# Mutating a minibinder against a Halalkaliarchaeum acetyltransferase

The binder covered a mixed surface on a GNAT-family acetyltransferase from Halalkaliarchaeum: a helical patch of hydrophobic side chains, bordered by arginines and a loop rich in serine and acidic residues. The binder itself was a helical protein of 72 residues.

Target sequence: MIIRRALPADLLGIVRVFDGAALETDVERLRRRLRDDPPRAFVAAAARTDPSPESSADRVVGALVLSDRPASSPGEVEIEQVAVRRRRRGRGIGRALVEAACSFAIEHAPPGATPVVTARFDRTARPFYEACGFEIVEDPTLESAEGSRGERLRARRRADAG

Starting binder: PISEDEVKKLYDITKRAMYDDEAESEFLSLIDRYGVEELAEAAKKYARDNNIDEERVEDVLFALRYLARKLQ

Structure prediction before any mutation:
Amino acid sequence: MIIRRALPADLLGIVRVFDGAALETDVERLRRRLRDDPPRAFVAAAARTDPSPESSADRVVGALVLSDRPASSPGEVEIEQVAVRRRRRGRGIGRALVEAACSFAIEHAPPGATPVVTARFDRTARPFYEACGFEIVEDPTLESAEGSRGERLRARRRADAG
Amino acid sequence: PISEDEVKKLYDITKRAMYDDEAESEFLSLIDRYGVEELAEAAKKYARDNNIDEERVEDVLFALRYLARKLQ
């Protein structure tokens, strides 16, 4: 199993991974973004063991897509979505995908900028992100009992915090 | 009625139909001609007859549902 940059041929596998995690995916937007150079997405790919003639494409078992929104500051990249197939969770695949995002941030940070990876996620994903070294920087429930109804946490990590 | 050759073509183009315009057009023309239900049943039968891996069958069924929505 390897972590690599996503390719257009990975689209179906990525969409199926996100669908299996009950994540909404704008497939047309993702299709267009996989044609970027370089694509702002990563896959965890396992070699197929069956004798499929079409199987030059690896099996996608996990995926991470970076946001295409403008960065809040130089050197910042945001994870838009990350998921691993349910039967492959707990094996460090998600962390390896996050580390690939960190490497991307380091590689693409302008000179003098601190490379940072950010994410927004539901409370249920908090243990995953904290295990990956993210620090919560915005919790909408702390503003008020009913403040902004956004239930998504915001978190960040220095990409080079190895 | 869809032929085995056309079902084989459906399987052969499924992944490319998600990201390649020509393969997408070929896939959509099959949906337009036969409809999702007939294609899905034919894909399942072909898989039983030819021992097609379960993941490949699921790929075809997913692509059928997704791409059929584009024909609304």
């Amino acid at each position: 199993m390897i972590i690599r940059r996503a390719l257009p041929a990975d689209l179906l596998g990525i969409v199926r991974v996100f669908d299996g995690a009950a994540l909404e995916t704008d497939v047309e937007r993702l299709r267009r973004r996989l044609r970027d150079d370089p694509p702002r997405a990563f896959v965890a790919a396992a070699a197929r063991t069956d004798p499929s003639p079409e199987s030059s494409a690896d099996r996608v078992v996990g995926a991470l897509v970076l946001s295409d929104r403008p960065a809040s500051s130089p050197g910042e990249v945001e994870i838009e979505q990350v998921a691993v197939r349910r039967r492959r969770r707990g094996r460090g695949i998600g962390r390896a995908l996050v580390e690939a995002a960190c490497s991307f941030a380091i590689e693409h940070a302008p000179p003098g900028a601190t490379p940072v990876v950010t994410a927004r996620f539901d409370r249920t994903a908090r243990p995953f992100y904290e295990a990956c070294g993210f620090e919560i920087v915005e919790d909408p429930t702390l503003e008020s009992a009913e403040g902004s109804r956004g239930e998504r946490l915001r978190a960040r990590r220095r990409a080079d915090a190895g | 009625p869809i032929s085995e050759d056309e079902v084989k073509k459906l399987y052969d183009i499924t992944k490319r139909a998600m990201y390649d315009d020509e393969a997408e057009s070929e896939f959509l023309s099959l949906i337009d001609r036969y409809g999702v239900e007939e294609l899905a049943e034919a894909a399942k039968k072909y898989a039983r007859d030819n021992n097609i891996d379960e993941e490949r069958v699921e790929d075809v069924l997913f692509a059928l549902r997704y791409l059929a929505r584009k024909l609304q």

All structures and binding outcomes here were predicted from models of the interface, not measured. Each trial mutated the template, meaning the best design up to that point, and was compared with it.

## 1. R56H

Binder Arg56, in helix 4, only grazed target Ser52 and Glu54. All told, the R56H variant was predicted to bind no differently. Histidine just brushed target Asp50, apparently trading one marginal contact for another.

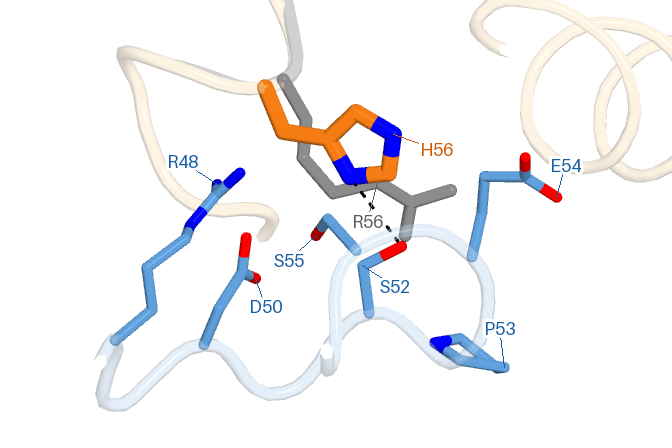
R56H near target Asp50, Ser52 and Glu54, with the old side chain gray, the new one orange and target residues blue. Each close-up shows one of several predicted models, with close polar atoms joined by dashes; only those that persist from model to model count as bonds in the text.

## 2. Y19R/E55L

Binder Tyr19, in helix 1, rested on target Pro8 and Ala9 and made a backbone hydrogen bond with Arg35. Binder Glu55, in helix 4, formed salt bridges with target Arg59 and Arg85. The prediction placed Y19R/E55L far below the template, with no reliable pose. Losing either the ring or the acid could have been responsible.

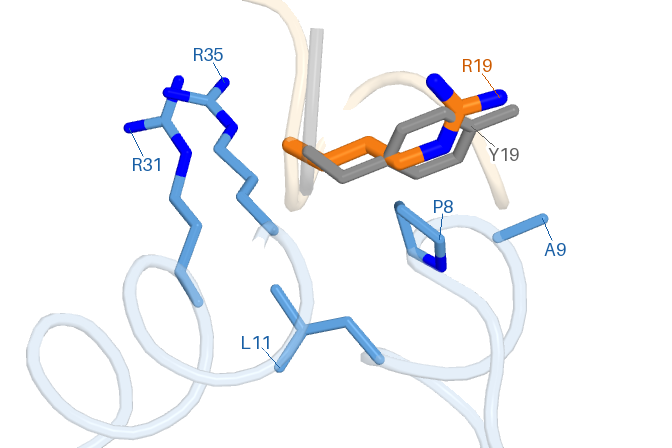
Y19R near target Pro8, Ala9 and Arg35.

## 3. R56Q

This trial replaced binder Arg56, with its faint contacts to target Ser52 and Glu54, by glutamine. The change seemed to do nothing for predicted binding. Gln56 skimmed target Arg48 and Ser55, and binder Asp12 came against target Glu54. The arginine was probably contributing little.

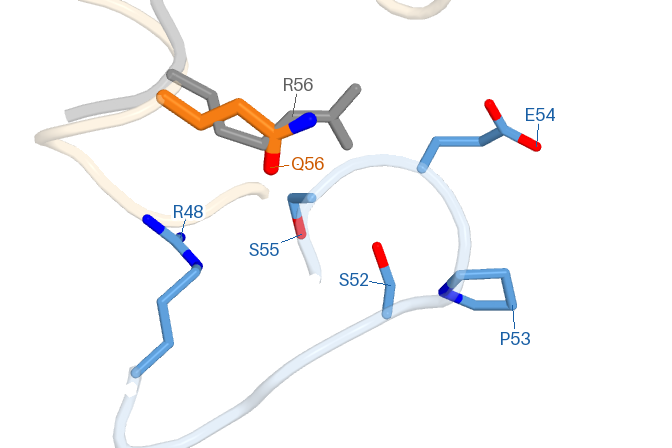
R56Q near target Arg48, Ser52, Glu54 and Ser55.

## 4. Y19N

Binder Tyr19, the ring over target Pro8 and Ala9, became asparagine. The computed verdict was severe impairment. No trustworthy pose emerged, plausibly because a small polar amide could not cover that nonpolar surface.

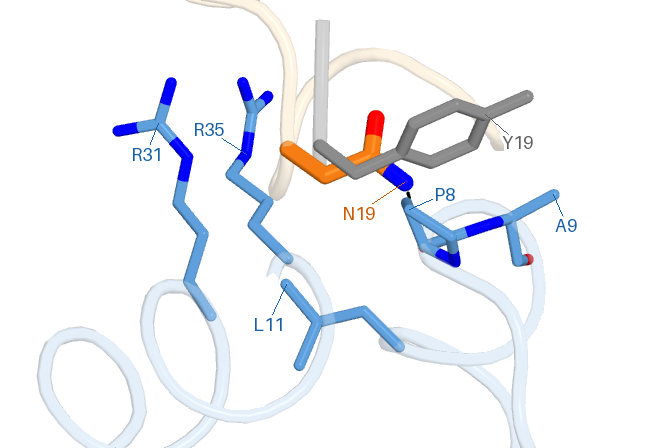
Y19N near target Pro8, Ala9 and Leu11.

## 5. Y19I

Isoleucine took the place of binder Tyr19 at target Pro8 and Ala9. With Y19I, binding was expected to be far poorer. The model again failed to place the binder confidently, suggesting that a branched hydrophobic group was no substitute for a long, flat ring.

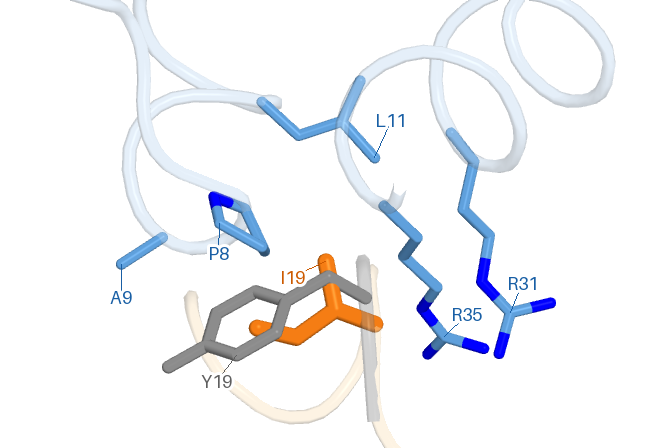
Y19I near target Pro8, Ala9 and Leu11.

## 6. Y19F/R56Q

Binder Tyr19, on target Pro8 and Ala9, lost its hydroxyl, while binder Arg56, loosely beside target Ser52 and Glu54, became glutamine. The model marked Y19F/R56Q as probably a worse binder.

Phe19 kept tyrosine's contacts, Gln56 had no steady partner, and binder Met18 gained a backbone hydrogen bond with target Arg31. Since R56Q alone had been neutral, suspicion fell on the missing hydroxyl, although the contacts did not explain the drop.

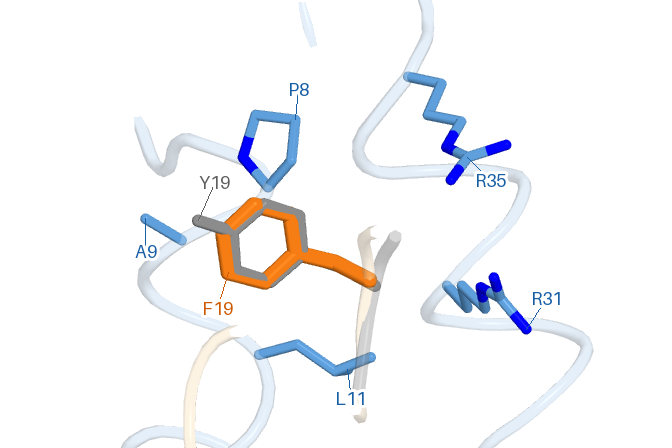
Y19F near target Pro8, Ala9, Arg31 and Arg35.

## 7. D59N

Binder Asp59, in helix 4, lay against target Leu12 and formed a salt bridge with Arg16. Overall, the D59N variant was predicted to bind more strongly, and it became the template.

Asn59 stayed on Leu12 and hydrogen-bonded to Arg16, which gained a salt bridge with binder Glu55. A neutral amide may have sat more comfortably beside leucine while a neighboring acid paired with the arginine.

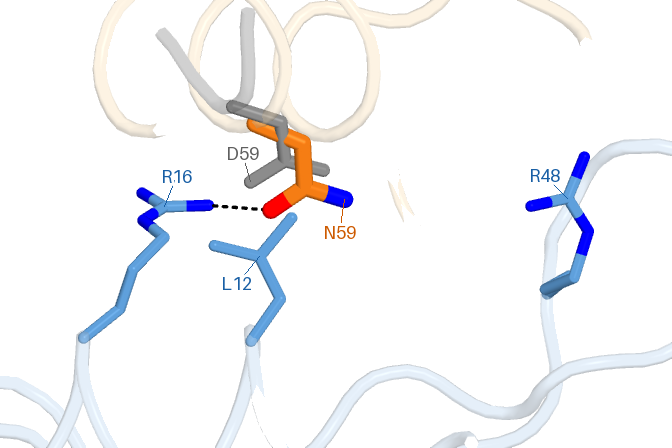
D59N near target Leu12 and Arg16.

## 8. N59Q

Binder Asn59, touching target Leu12 and hydrogen-bonded to Arg16, was lengthened to glutamine. Modelling put N59Q far below the template. Gln59 leaned on both residues but lost the hydrogen bond, so the extra methylene probably carried the amide out of position.

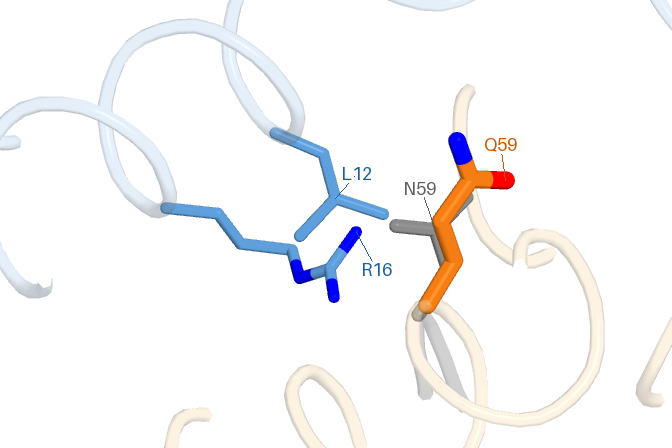
N59Q near target Leu12 and Arg16.

## 9. E55R

Binder Glu55, which bridged target Arg16 and Arg85 and touched Arg59, had its charge reversed. The change seemed to hurt predicted binding badly.

Arg55 made a backbone hydrogen bond with target Arg16, but the salt bridges were gone and it sat near the positive Arg85. Binder Tyr66 gained a hydrogen bond to target Glu28, while binder Tyr19 and Phe62 lost contacts with target Arg31 and Asp19, respectively. Repulsion had probably shifted the binder.

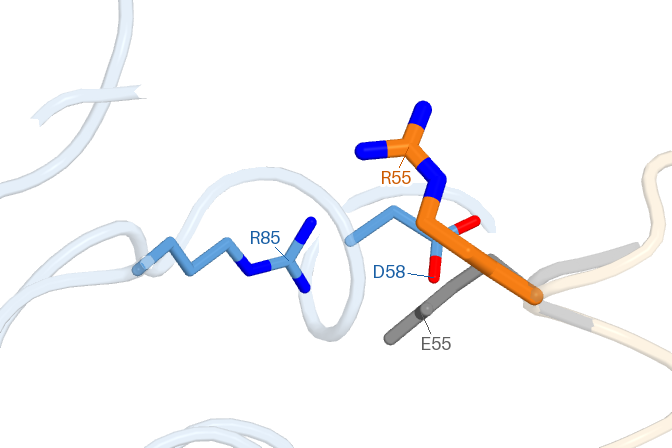
E55R near target Asp58 and Arg85, with the old binder laid onto the new pose.

## 10. N59D/Y66F

Binder Asn59, on target Leu12 and Arg16, reverted to aspartate, and binder Tyr66, on target Val27 from helix 4, became phenylalanine. The predicted verdict was no change, and the template stayed.

Asp59 regained its salt bridge and Phe66 still covered Val27. Either Y66F offset the reversion or asparagine's advantage was modest, and the contacts could not say which.

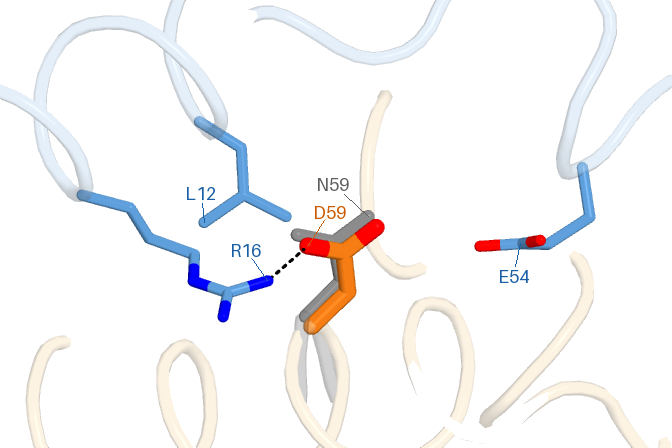
N59D near target Leu12 and Arg16.

## 11. Y19K

Binder Tyr19, still on target Pro8 and Ala9 and now making backbone hydrogen bonds with both Arg31 and Arg35, became lysine. Binding was expected to be much poorer. No dependable pose was found. As with the other nonaromatic replacements, the lost ring was the likely cause, perhaps worsened by positive charge near arginines.

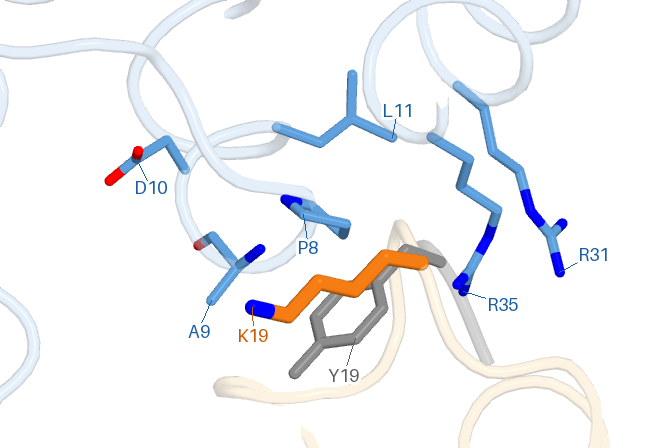
Y19K near target Pro8, Ala9, Arg31 and Arg35, with the variant laid onto the earlier design's pose.

## 12. M18F

Binder Met18, in helix 1, touched only target Leu12 in this template. The model rated M18F as probably a better binder, and it became the template.

Phe18 spanned target Leu11, Leu12 and Val15, so the broad, rigid ring likely filled this hydrophobic patch more fully. Binder Tyr66 also reached Val15, while binder Phe62 left Leu12. At the edges, binder Asp12 met target Glu54 and binder Glu24 neared target Glu28.

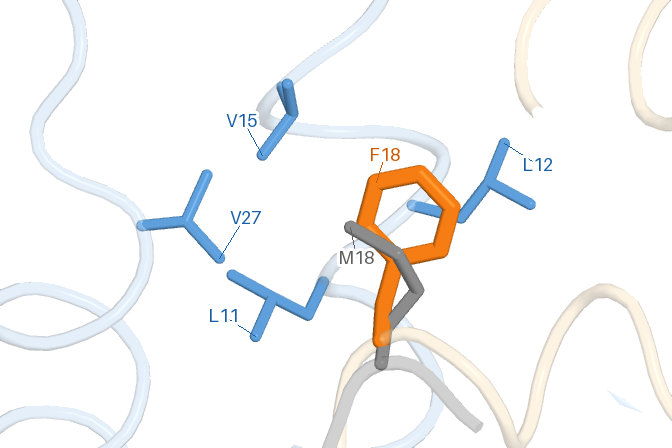
M18F near target Leu11, Leu12, Val15 and Val27.

## 13. Y11F

Binder Tyr11, in helix 1, had no steady target contact. On balance, the Y11F variant was predicted to bind the same. Phe11 found no partner either, which probably explained the indifference. Binder Asp12 parted from target Glu54.

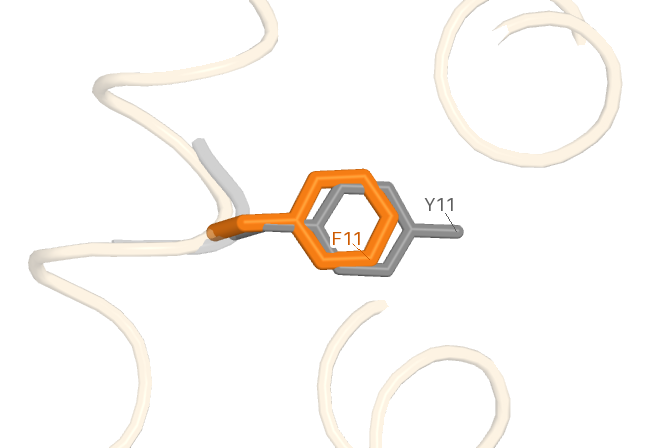
Y11F, with no target residue close enough to draw.

## 14. K15E

Binder Lys15, in helix 1, lightly touched target Ala9, Leu12, Ser55, Ala57 and Asp58. The calculation placed K15E level with the template. Glu15 settled against target Ser55 without a hydrogen bond or salt bridge, apparently too little to matter.

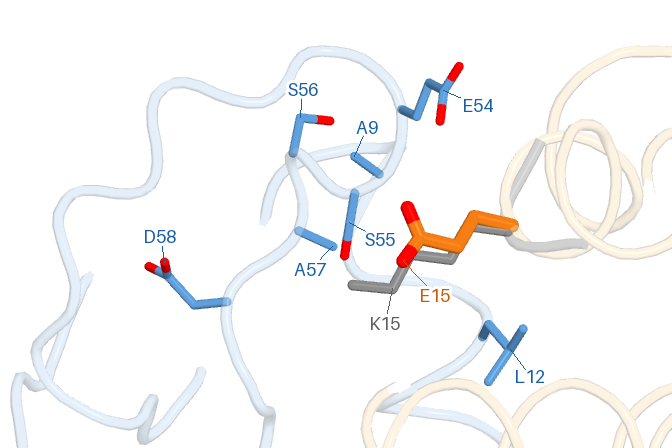
K15E near target Ala9, Leu12, Ser55, Ala57 and Asp58.

## 15. D53S

Binder Asp53, in a loop, rested against target Asp50. D53S seemed to leave predicted binding unchanged. Ser53 had no lasting contact, and binder Asp12 left target Glu54. These acid-to-acid contacts were presumably worth little.

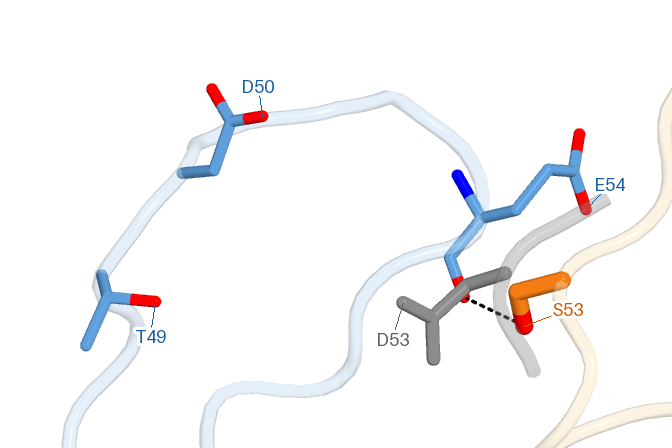
D53S near target Thr49, Asp50 and Glu54.

## 16. E24A

Binder Glu24, in helix 2, sat near the similarly charged target Glu28. For E24A, the computed verdict was no change. Ala24 made no steady contact, binder Lys70 lost its salt bridge to Glu28, and binder Asp12 left target Glu54. Relieved repulsion may have balanced the lost bridge.

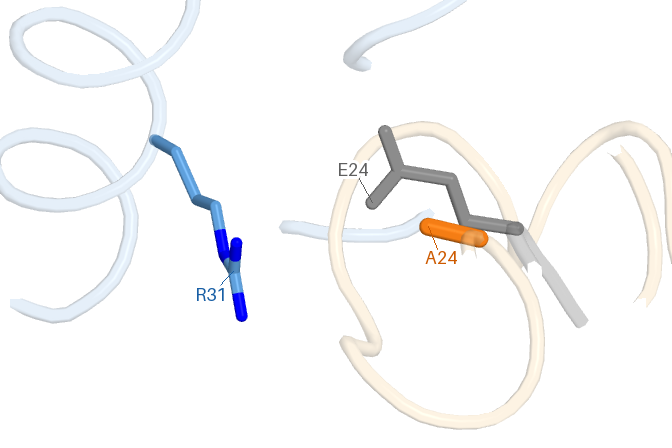
E24A near target Arg31.

## 17. D12S/N59D

Binder Asp12, in helix 1 against target Glu54, became serine, and binder Asn59, on target Leu12 and Arg16, became aspartate. Binding was predicted to be comparable, so neither was kept.

Ser12 lost touch with the target, and Asp59 restored the Arg16 salt bridge. The effects may have cancelled, or both may have been small.

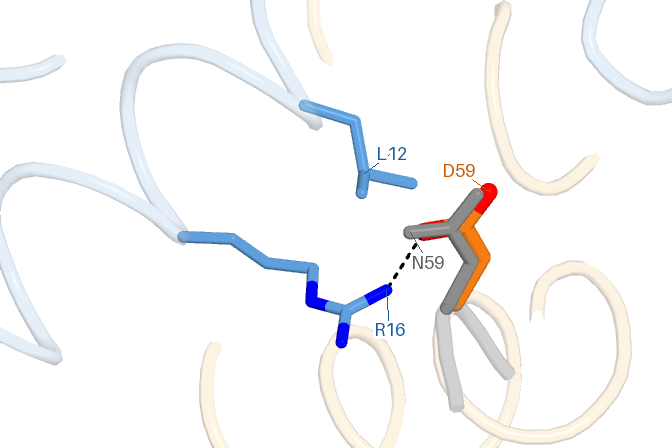
N59D near target Leu12 and Arg16.

## 18. D12I

Binder Asp12, pressed against the like charge of target Glu54, became isoleucine. The prediction read as probably a neutral change. Ile12 hardly reached Glu54, suggesting that this position was too peripheral for its charge to count.

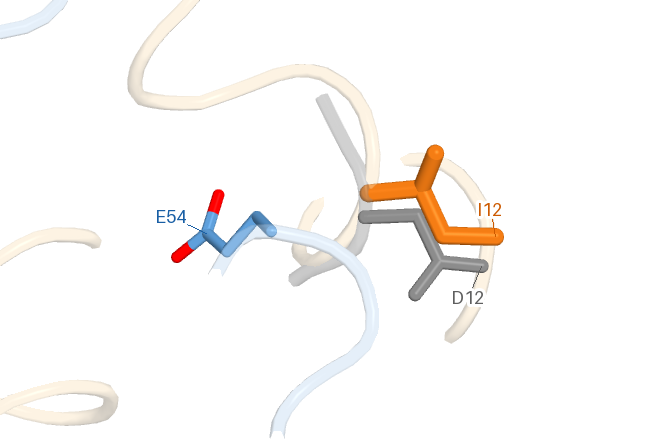
D12I near target Glu54.

## 19. K15E/R56D

Binder Lys15 grazed target Ala9, Leu12, Ser55, Ala57 and Asp58, while binder Arg56 now lay on target Ser52. Both became acidic. All told, the K15E/R56D variant was predicted to bind more strongly, and it became the template.

Glu15 rested on target Ser55 and hydrogen-bonded to the side chain and backbone of Ser56. Asp56 formed a salt bridge with target Arg48 and hydrogen bonds with Ser52, including its backbone, and Ser55. Binder Asp12's charge no longer sat close to target Glu54's.

Carboxylates are good acceptors for serine hydroxyls and backbone amides, which probably suited this loop. K15E alone had been neutral, so the gain appeared to need Asp56, but whether it also needed Glu15 was untested.

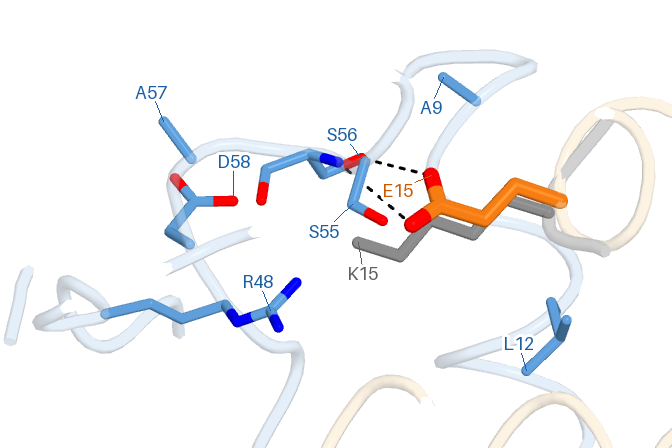
K15E near target Arg48, Ser55 and Ser56.

## What this target wants from a binder

The best design carried K15E/M18F/R56D/D59N. It was predicted to bind far better than the start, with a confidently modelled interface.

Final binder: PISEDEVKKLYDITERAFYDDEAESEFLSLIDRYGVEELAEAAKKYARDNNIDEEDVENVLFALRYLARKLQ

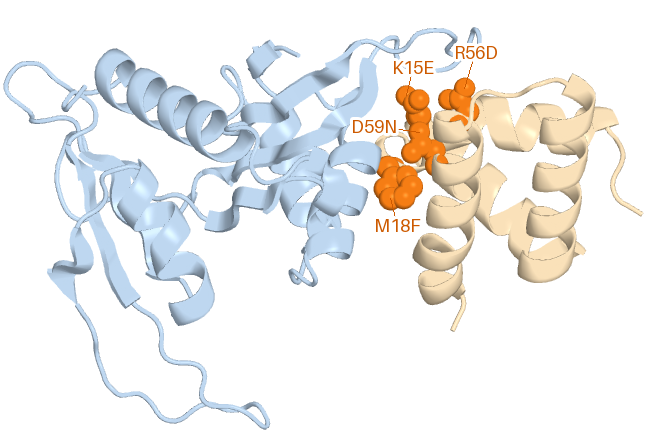
The whole final complex, with the target pale blue, the binder pale orange and the side chains that differ from the start as orange spheres.

The predictions favored an aromatic center: binder Phe18 over target Leu11, Leu12 and Val15, and binder Tyr19 over target Pro8 and Ala9. Binder Phe62 and Tyr66 extended that cover across target Val15 and Val27, though neither was mutated alone.

Around it, they favored acids facing arginines and serines: binder Glu55 at target Arg16 and Arg85, and binder Asp56 with Glu15 along the target loop from Arg48 to Ser56. Binder position 59 was best served by a short polar side chain that could bond to target Arg16, with asparagine ahead of aspartate in the only direct comparison. Binder positions 11, 12, 24 and 53 tolerated the substitutions tried.

The changes to avoid, by these predictions, were replacing binder Tyr19, especially with anything nonaromatic, putting a positive charge at binder position 55, and lengthening binder residue 59 to glutamine.